Client: This site on the Blr5474 protein from Bradyrhizobium mixes exposed backbone, hydrophobic loop residues and an arginine-rich helix. How can one antibody Fv satisfy all three?

Target: MKQSISLNAKLRWPDVKDHYVVLYEGHVIGNVHRSGDSWSWSISVPMGLPDWSVGNAASLHDGIKALGNAWAAILKSTSAERLQRAWDLERAAETRNTGFESNI

Starting Fv: VH: QVQLVQSGAEVKKPGSSVKVSCKASGYTFTSYYISWVRQAPGQGLEWIGGINPYSGKTNYNAKFQGRVTITVDKSTTTAYMELSSLRSEDTAVYFCARESRGYPYYTMQVWGQGTTVTVSS VL: DIQMTQSPSSLSASVGDRVTITCKASQSIGVFIAWYQQKPGKAPKFLIYAADERASGVPDRFSGSGSGTDFTLTISSLQPEDFATYFCQQTYSAPLTFGQGTKLEIK

In silico complex, binder last:
Amino acid sequence: MKQSISLNAKLRWPDVKDHYVVLYEGHVIGNVHRSGDSWSWSISVPMGLPDWSVGNAASLHDGIKALGNAWAAILKSTSAERLQRAWDLERAAETRNTGFESNI
Amino acid sequence: QVQLVQSGAEVKKPGSSVKVSCKASGYTFTSYYISWVRQAPGQGLEWIGGINPYSGKTNYNAKFQGRVTITVDKSTTTAYMELSSLRSEDTAVYFCARESRGYPYYTMQVWGQGTTVTVSS
Amino acid sequence: DIQMTQSPSSLSASVGDRVTITCKASQSIGVFIAWYQQKPGKAPKFLIYAADERASGVPDRFSGSGSGTDFTLTISSLQPEDFATYFCQQTYSAPLTFGQGTKLEIK
């Protein structure tokens, strides 16, 4: 079955050309960045994530595609209530003062 | 298999420095923060600081600011913690820990085996 | 700095008992607390995040609850392998701080 999920990718920092964050409905759900000769991708949504929610790819395009496929699968197995709790945690975390610059 | 393997035990004189290494394997090194935590004998856990291994950006506990330096070497997937001007109260087991990807970040999911640092004259 | 105070400092219990350990934050931390188990000579093991979410592979006899300043870790039916020291950690504000620990001894 074909799944249609709208994702946006943008540079994490304007002057760093090899690190992208991926957004779903305005939420940052992960990143794709160059690691040696390959690209690493990972999902970072604030909930329990399976081992296959991170991986490597040969190109930026393949990394974004792999991340999108993994996210689609996670959404299928995630209740609306569980997903809303993840967004609630994301929002609550924005008020924290941890001193860390980025987790992406 | 995800692993953090730390360097061996150290015995140091007061006023000297120690540099502990933490070799990471089995995962994408640049995708997870690394924290350093210590535990004095019979005591609880104390957060020293952490590093974003992609950017090199650090965040230190103010208690250690000025005495601690946390770094990474991406090519060897190794993190380092250097503590200077050592005193007897710095005697502890020092742990590196990999933080969770995404939420619940700032939780330490995978830990190194620990490095005992003994500071005595 | 946010101070985390655990109680009790130690306790003894029998296999099969229900055990509750509490942790109090010096200011509200929402749900941003984690729990760890540590056995002698070993690194801590991650158990609970966000007050009530179990880490992968953690048995369901471990549960957490609370929000704000008061939090509990509960072991519903104590097993012999649960002999350890337990720590809470606030994940709300730097510096990240831990409770002083609760030593759980099995009779």

Consultant: It starts with a different chemistry for each. Every structure and binding effect here is computed, not measured. Numbering is sequential along each chain, and residues without a VH or VL label are the target's.

VH Y33, VH W47 and VH Y106 surround the hydrophobic F100. VH R101 hydrogen-bonds to S53 and the I43 backbone, while VL E53 forms salt bridges with R82 and R85 on the helix. This design is our first reference.

Client: What happens with VH Y103→D and VL Y92→R?

Consultant: Computed binding is essentially unchanged, so the reference stays. In CDR-H3, VH Y103 only grazes S44, P46 and M47, and aspartate finds no lasting partner. In CDR-L3, VL R92 keeps the tyrosine's contact with R96 and its backbone bond to N97, so little appears to be lost.

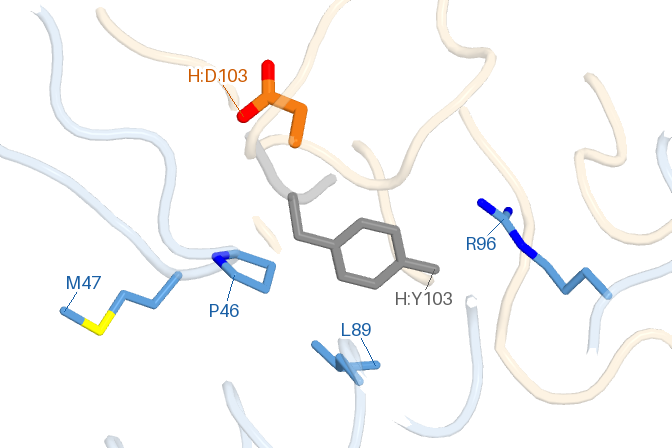
VH Y103→D is shown with P46, M47, L89 and R96, with the old side chain gray, the new one orange and target residues blue. Throughout, dashed lines are the polar contacts of just the one model drawn; the text follows the consensus of the predictions, so the two can differ.

Client: And VH G102→N with VL I33→L?

Consultant: Predicted affinity increases, and this variant becomes the reference. Where the CDR-H3 glycine merely brushes S44, asparagine rests against L49 and forms a backbone-to-backbone hydrogen bond with M47. VL position 33, in CDR-L1, has no stable contact either way. That makes the asparagine the likelier contributor, though the pair does not isolate it.

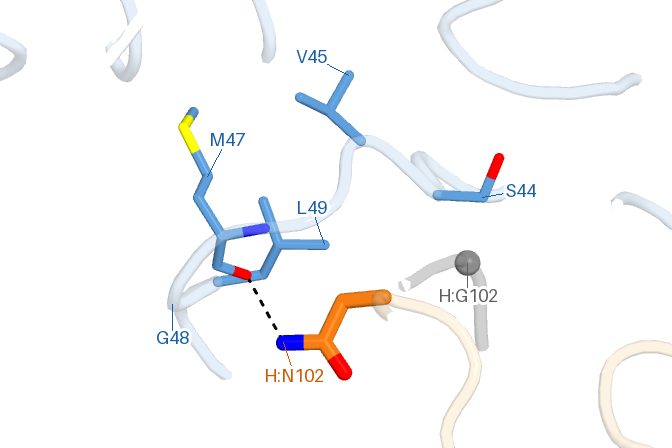
VH G102→N is shown with S44, M47 and L49.

Client: What about VH Y105→M?

Consultant: It is predicted to improve binding and is carried forward. This CDR-H3 tyrosine lies against S102, whereas methionine has no persistent contact, and nearby VH Y103 now meets A93. Removing the ring may let the loop settle differently, since methionine's own contacts do not explain the gain.

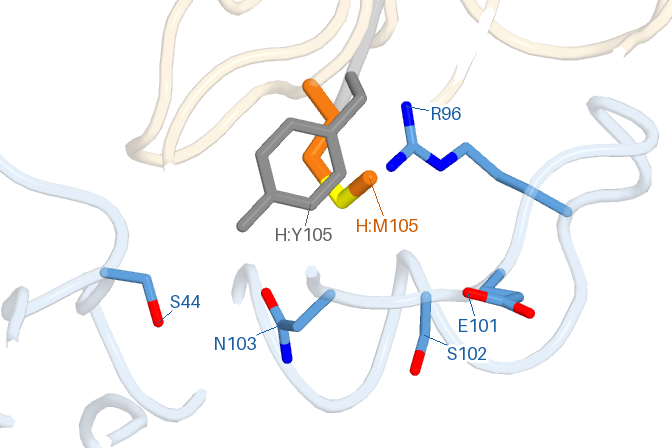
VH Y105→M is shown with R96, E101, S102 and N103.

Client: How do VH N102→D and VL A94→R fare?

Consultant: Computed binding goes down. Aspartate touches P46 but loses the asparagine's bond to the M47 backbone. In CDR-L3, arginine reaches F100 and N103, giving up alanine's backbone bond to N97 and contact with T98. Either lost bond could matter, and neither substitution is kept.

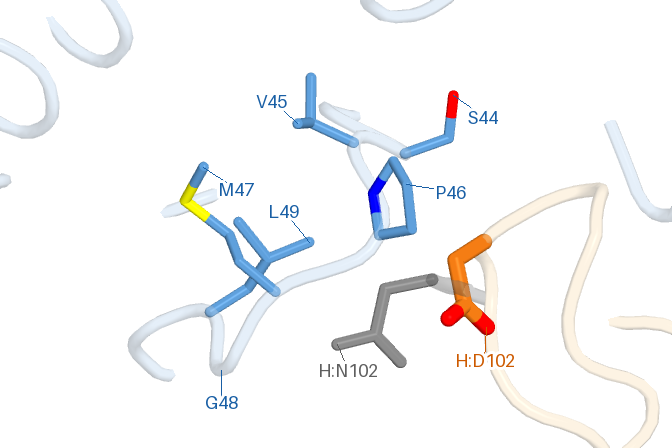
VH N102→D is shown with the target stretch from S44 to L49.

Client: Suppose VH R101→L comes with VH M105→F.

Consultant: That variant is predicted to bind worse. In CDR-H3, VH R101 lies against S42 and bonds to S53 and the I43 backbone. Leucine's side chain cannot donate hydrogen bonds, and the Fv shifts, placing it by R12 and N31 with the phenylalanine on P46. VH T30 also loses its bond to H33.

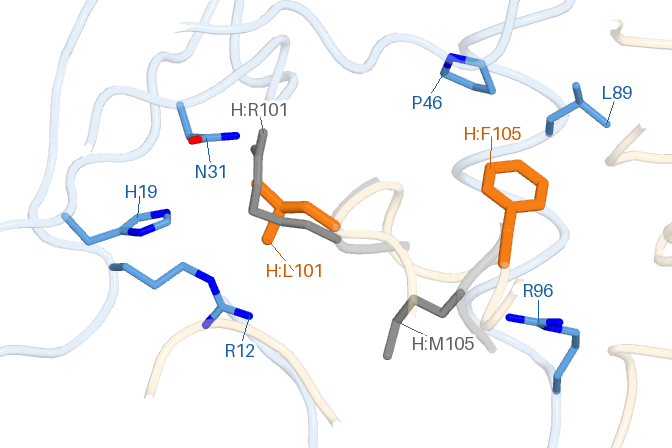
VH R101→L and VH M105→F are shown with R12, N31 and P46, with the old binder overlaid on the new pose.

Client: And VH R101→V alone?

Consultant: Predicted affinity decreases. Valine makes neither of arginine's hydrogen bonds and only skims R12 in an altered pose, while VH Y54 leaves H33 and VH Y103 leaves A93. This suggests that the arginine helps position the whole Fv.

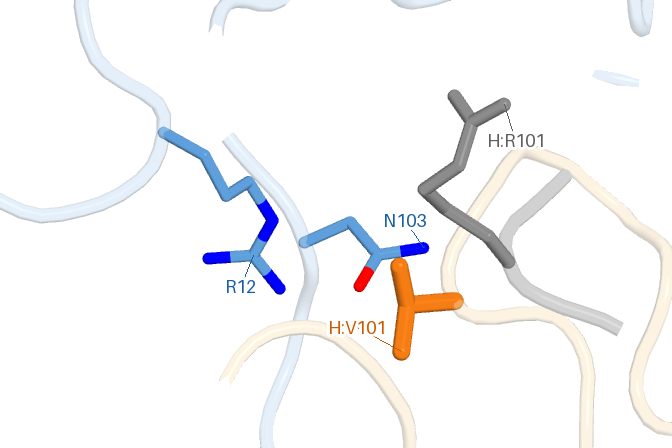
VH R101→V is shown with R12 and N103, with the old binder overlaid on the new pose.

Client: What of VH T30→L with VH R101→T?

Consultant: The pair is computed to be unfavorable. In CDR-H1, leucine trades a hydrogen bond to H33 for contact with V16. VH T101 is polar but probably too short to reach arginine's partners, and it just grazes S44. The pose moves again.

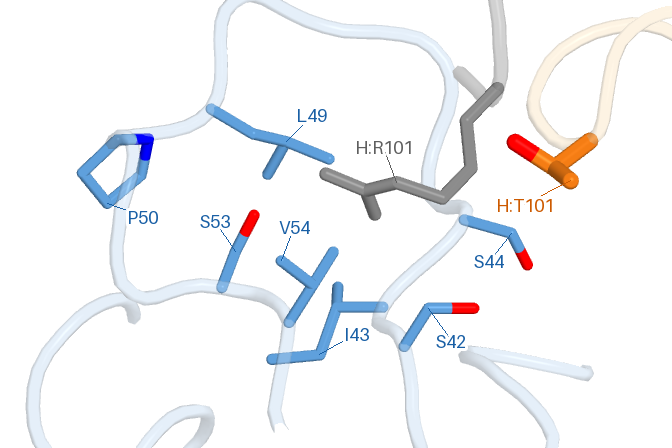
VH R101→T is shown with S42, I43, S44 and S53.

Client: How about VH Y32→I with VH R101→Q?

Consultant: Computed binding goes down sharply. Glutamine preserves the bond to the I43 backbone but loses S53 and S42. In CDR-H1, isoleucine gives up the tyrosine's faint contacts with V54 and I104. One preserved bond is apparently not enough, although either substitution could drive the drop.

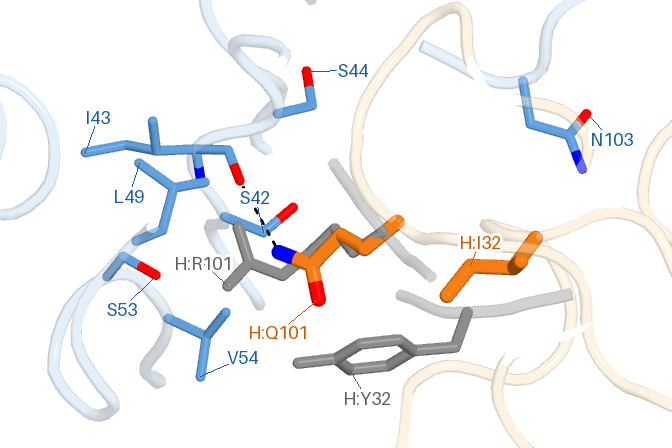
VH R101→Q and VH Y32→I are shown with S42, I43, S53 and V54.

Client: What does VH R101→G do?

Consultant: It is predicted to impair binding. Glycine retains none of arginine's contacts, and both VH T30 and VH Y54 lose their hold on H33. With no new side chain to accommodate, the cost probably reflects the missing arginine, perhaps along with a looser loop.

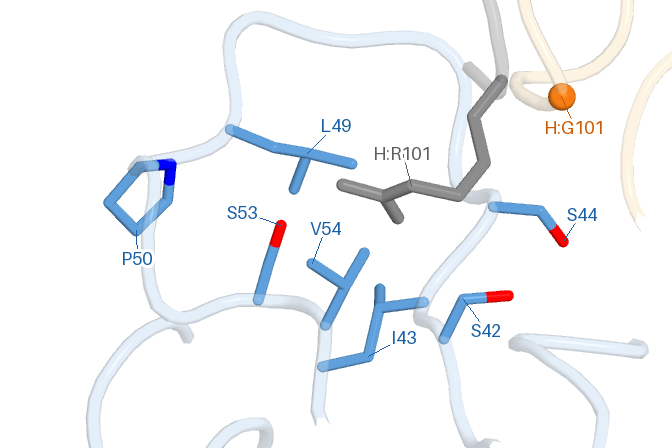
VH R101→G is shown with S42, I43 and S53.

Client: And VH Y32→E?

Consultant: This variant is predicted to bind much worse. The light contacts with V54 and I104 vanish, the Fv moves, and VH R101 ends up near the similarly charged R12. Such faint contacts hardly explain so large a loss. The ring may support the neighboring loops, which would also fit the variant with isoleucine here.

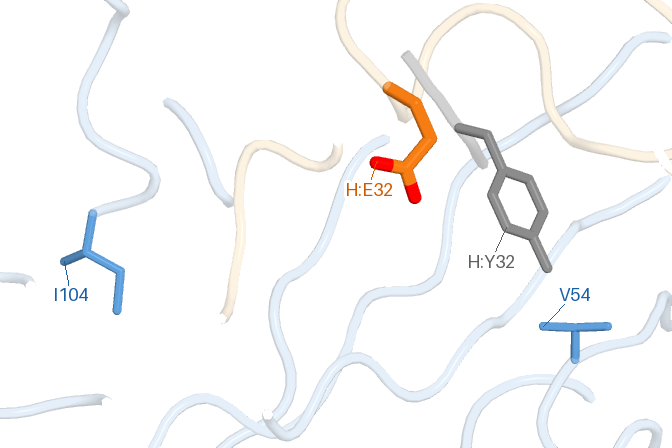
VH Y32→E is shown with V54 and I104.

Client: What about VH S31→N with VL G30→D?

Consultant: Computed binding goes up, making this the new reference. In CDR-H1, serine only brushes H33, S42 and I104, while the longer asparagine hydrogen-bonds to S40. VL D30, in CDR-L1, adds a glancing contact with A92 where glycine has none. Elsewhere, VH N52 and the VH T30 backbone gain bonds to N103, though VH Y33 loses E101 and I104. The rearranged polar network may explain the gain, but neither substitution can take sole credit.

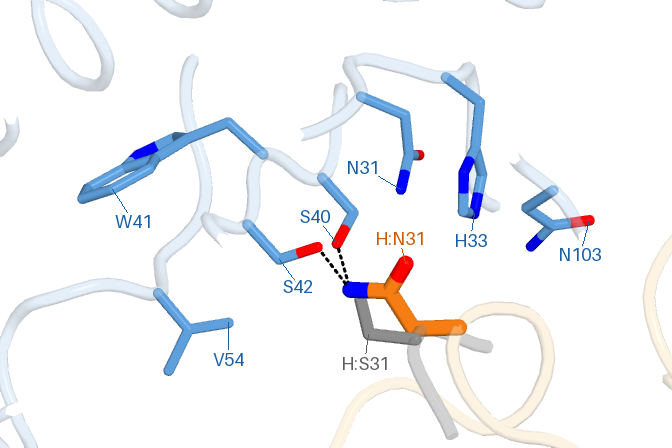
VH S31→N is shown with H33, S40, S42 and N103.

Client: How does VH R101→G behave alongside VH N102→G?

Consultant: Predicted affinity decreases steeply. In this reference, VH R101 engages I43, S53 and V54, and the VH N102 backbone bonds to S44. The glycines hold none of these, and the pose changes. Adjacent glycines may leave CDR-H3 too flexible. The drop exceeds that for VH R101→G alone, though the references differ.

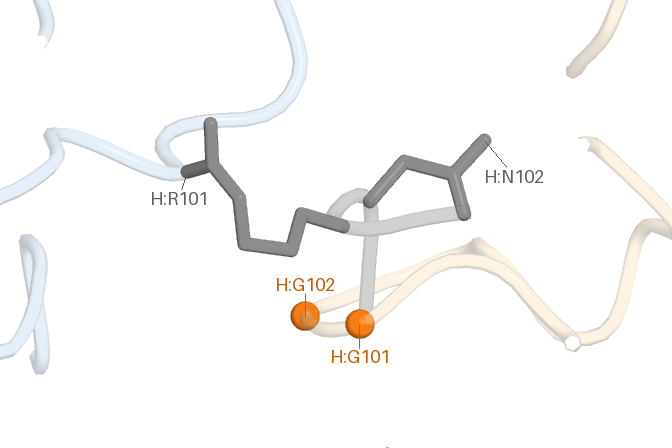
VH R101→G and VH N102→G are shown with the old binder overlaid on the new pose and no target residue near enough to draw.

Client: What happens in the framework with VL Y49→R?

Consultant: That is computed to be strongly unfavorable. The tyrosine sits against P46 and hydrogen-bonds to the M47 backbone, whereas arginine scarcely reaches G48. An aromatic ring suits proline's nonpolar surface, and a flexible cation is probably a poor replacement, particularly near R82.

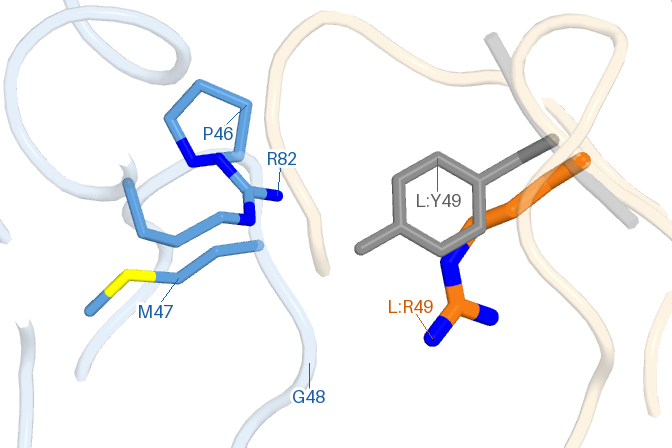
VL Y49→R is shown with P46, M47, G48 and R82.

Client: And VH N59→R with VL T91→E?

Consultant: Together they are predicted to impair binding. In CDR-H2, arginine keeps the bond to the T98 backbone and the contacts with G99 and F100. In CDR-L3, glutamate still bonds through its backbone to R96. These unchanged contacts do not explain the result, but VH W47 loses F100, so the longer side chains may disturb their neighbors.

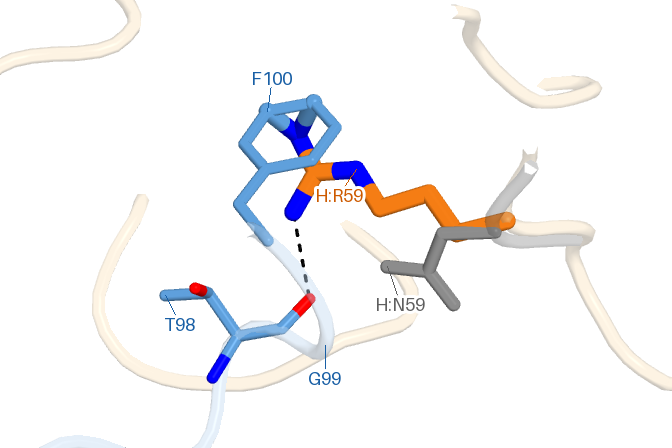
VH N59→R is shown with T98, G99 and F100.

Client: What if VH N31→S and VH N102→G restore those starting residues?

Consultant: Computed binding goes down a long way. The hydrogen bonds to S40 and S44, respectively, give way to fleeting contacts. Since VL L33 and VL D30 are still present, the two asparagines appear to matter as a pair, though their individual shares remain unknown.

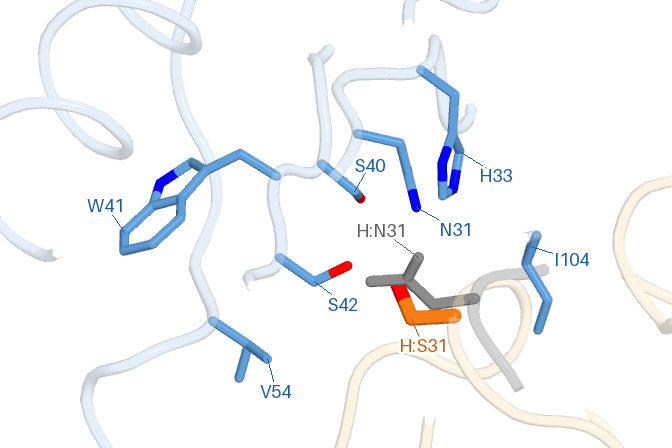
VH N31→S is shown with H33, S40, S42 and I104.

Client: How do VH T28→H and VH N31→Y compare with the reference?

Consultant: The variant is predicted to bind far worse. Both replaced CDR-H1 residues hydrogen-bond to S40, and both bonds disappear. Histidine only skims N56. Tyrosine spreads over H33, S40, W41 and S42 and bonds to W41 and N103, but VH T30 loses H33 and VH Y54 loses V16. The added bulk seems to displace better-fitting interactions.

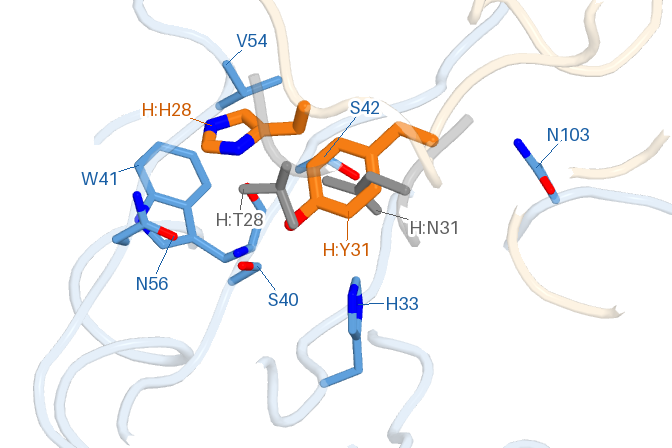
VH N31→Y and VH T28→H are shown with H33, S40, W41, S42 and N56.

Client: Which design is best overall?

Consultant: The one carrying VH S31→N, VH G102→N, VH Y105→M, VL G30→D and VL I33→L. It is predicted to bind far better than the start, and its interface is modelled with confidence.

Final Fv: VH: QVQLVQSGAEVKKPGSSVKVSCKASGYTFTNYYISWVRQAPGQGLEWIGGINPYSGKTNYNAKFQGRVTITVDKSTTTAYMELSSLRSEDTAVYFCARESRNYPMYTMQVWGQGTTVTVSS VL: DIQMTQSPSSLSASVGDRVTITCKASQSIDVFLAWYQQKPGKAPKFLIYAADERASGVPDRFSGSGSGTDFTLTISSLQPEDFATYFCQQTYSAPLTFGQGTKLEIK

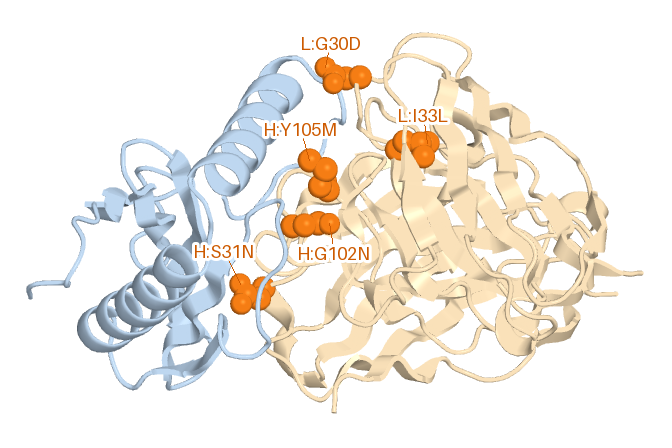
The whole final complex is shown with the target pale blue, the binder pale orange and side chains that differ from the start as orange spheres.

Client: So what does this target want from a binder?

Consultant: Along the strands and adjoining loops, the predictions favor well-placed hydrogen bonds. VH R101 offers the length and donors to reach both I43 and S53. Asparagines at VH 31 and VH 102 are favored together, with the small polar VH T28 and VH T30 bonding to S40 and H33.

Aromatic residues cover the nonpolar patches: VL Y49 on P46, VH Y54 on W13 and V16, and VH Y33, VH W47 and VH Y106 around F100. VL E53 complements R82 and R85. Of these, only VL Y49 is tested by substitution, so the rest are inferred from modelled contacts. The predictions also favor tyrosine at VH 32, despite its sparse contacts, and methionine over tyrosine at VH 105, which meets P46 in the final model.

They disfavor shorter, neutral residues at VH 101, glutamate at VH 32 and arginine at VL 49. Paired substitutions also argue against adjacent glycines in CDR-H3, bulky rings facing S40, and long charged residues at VH 59 and VL 91. Here, added contact does not reliably raise predicted affinity when it costs existing hydrogen bonds.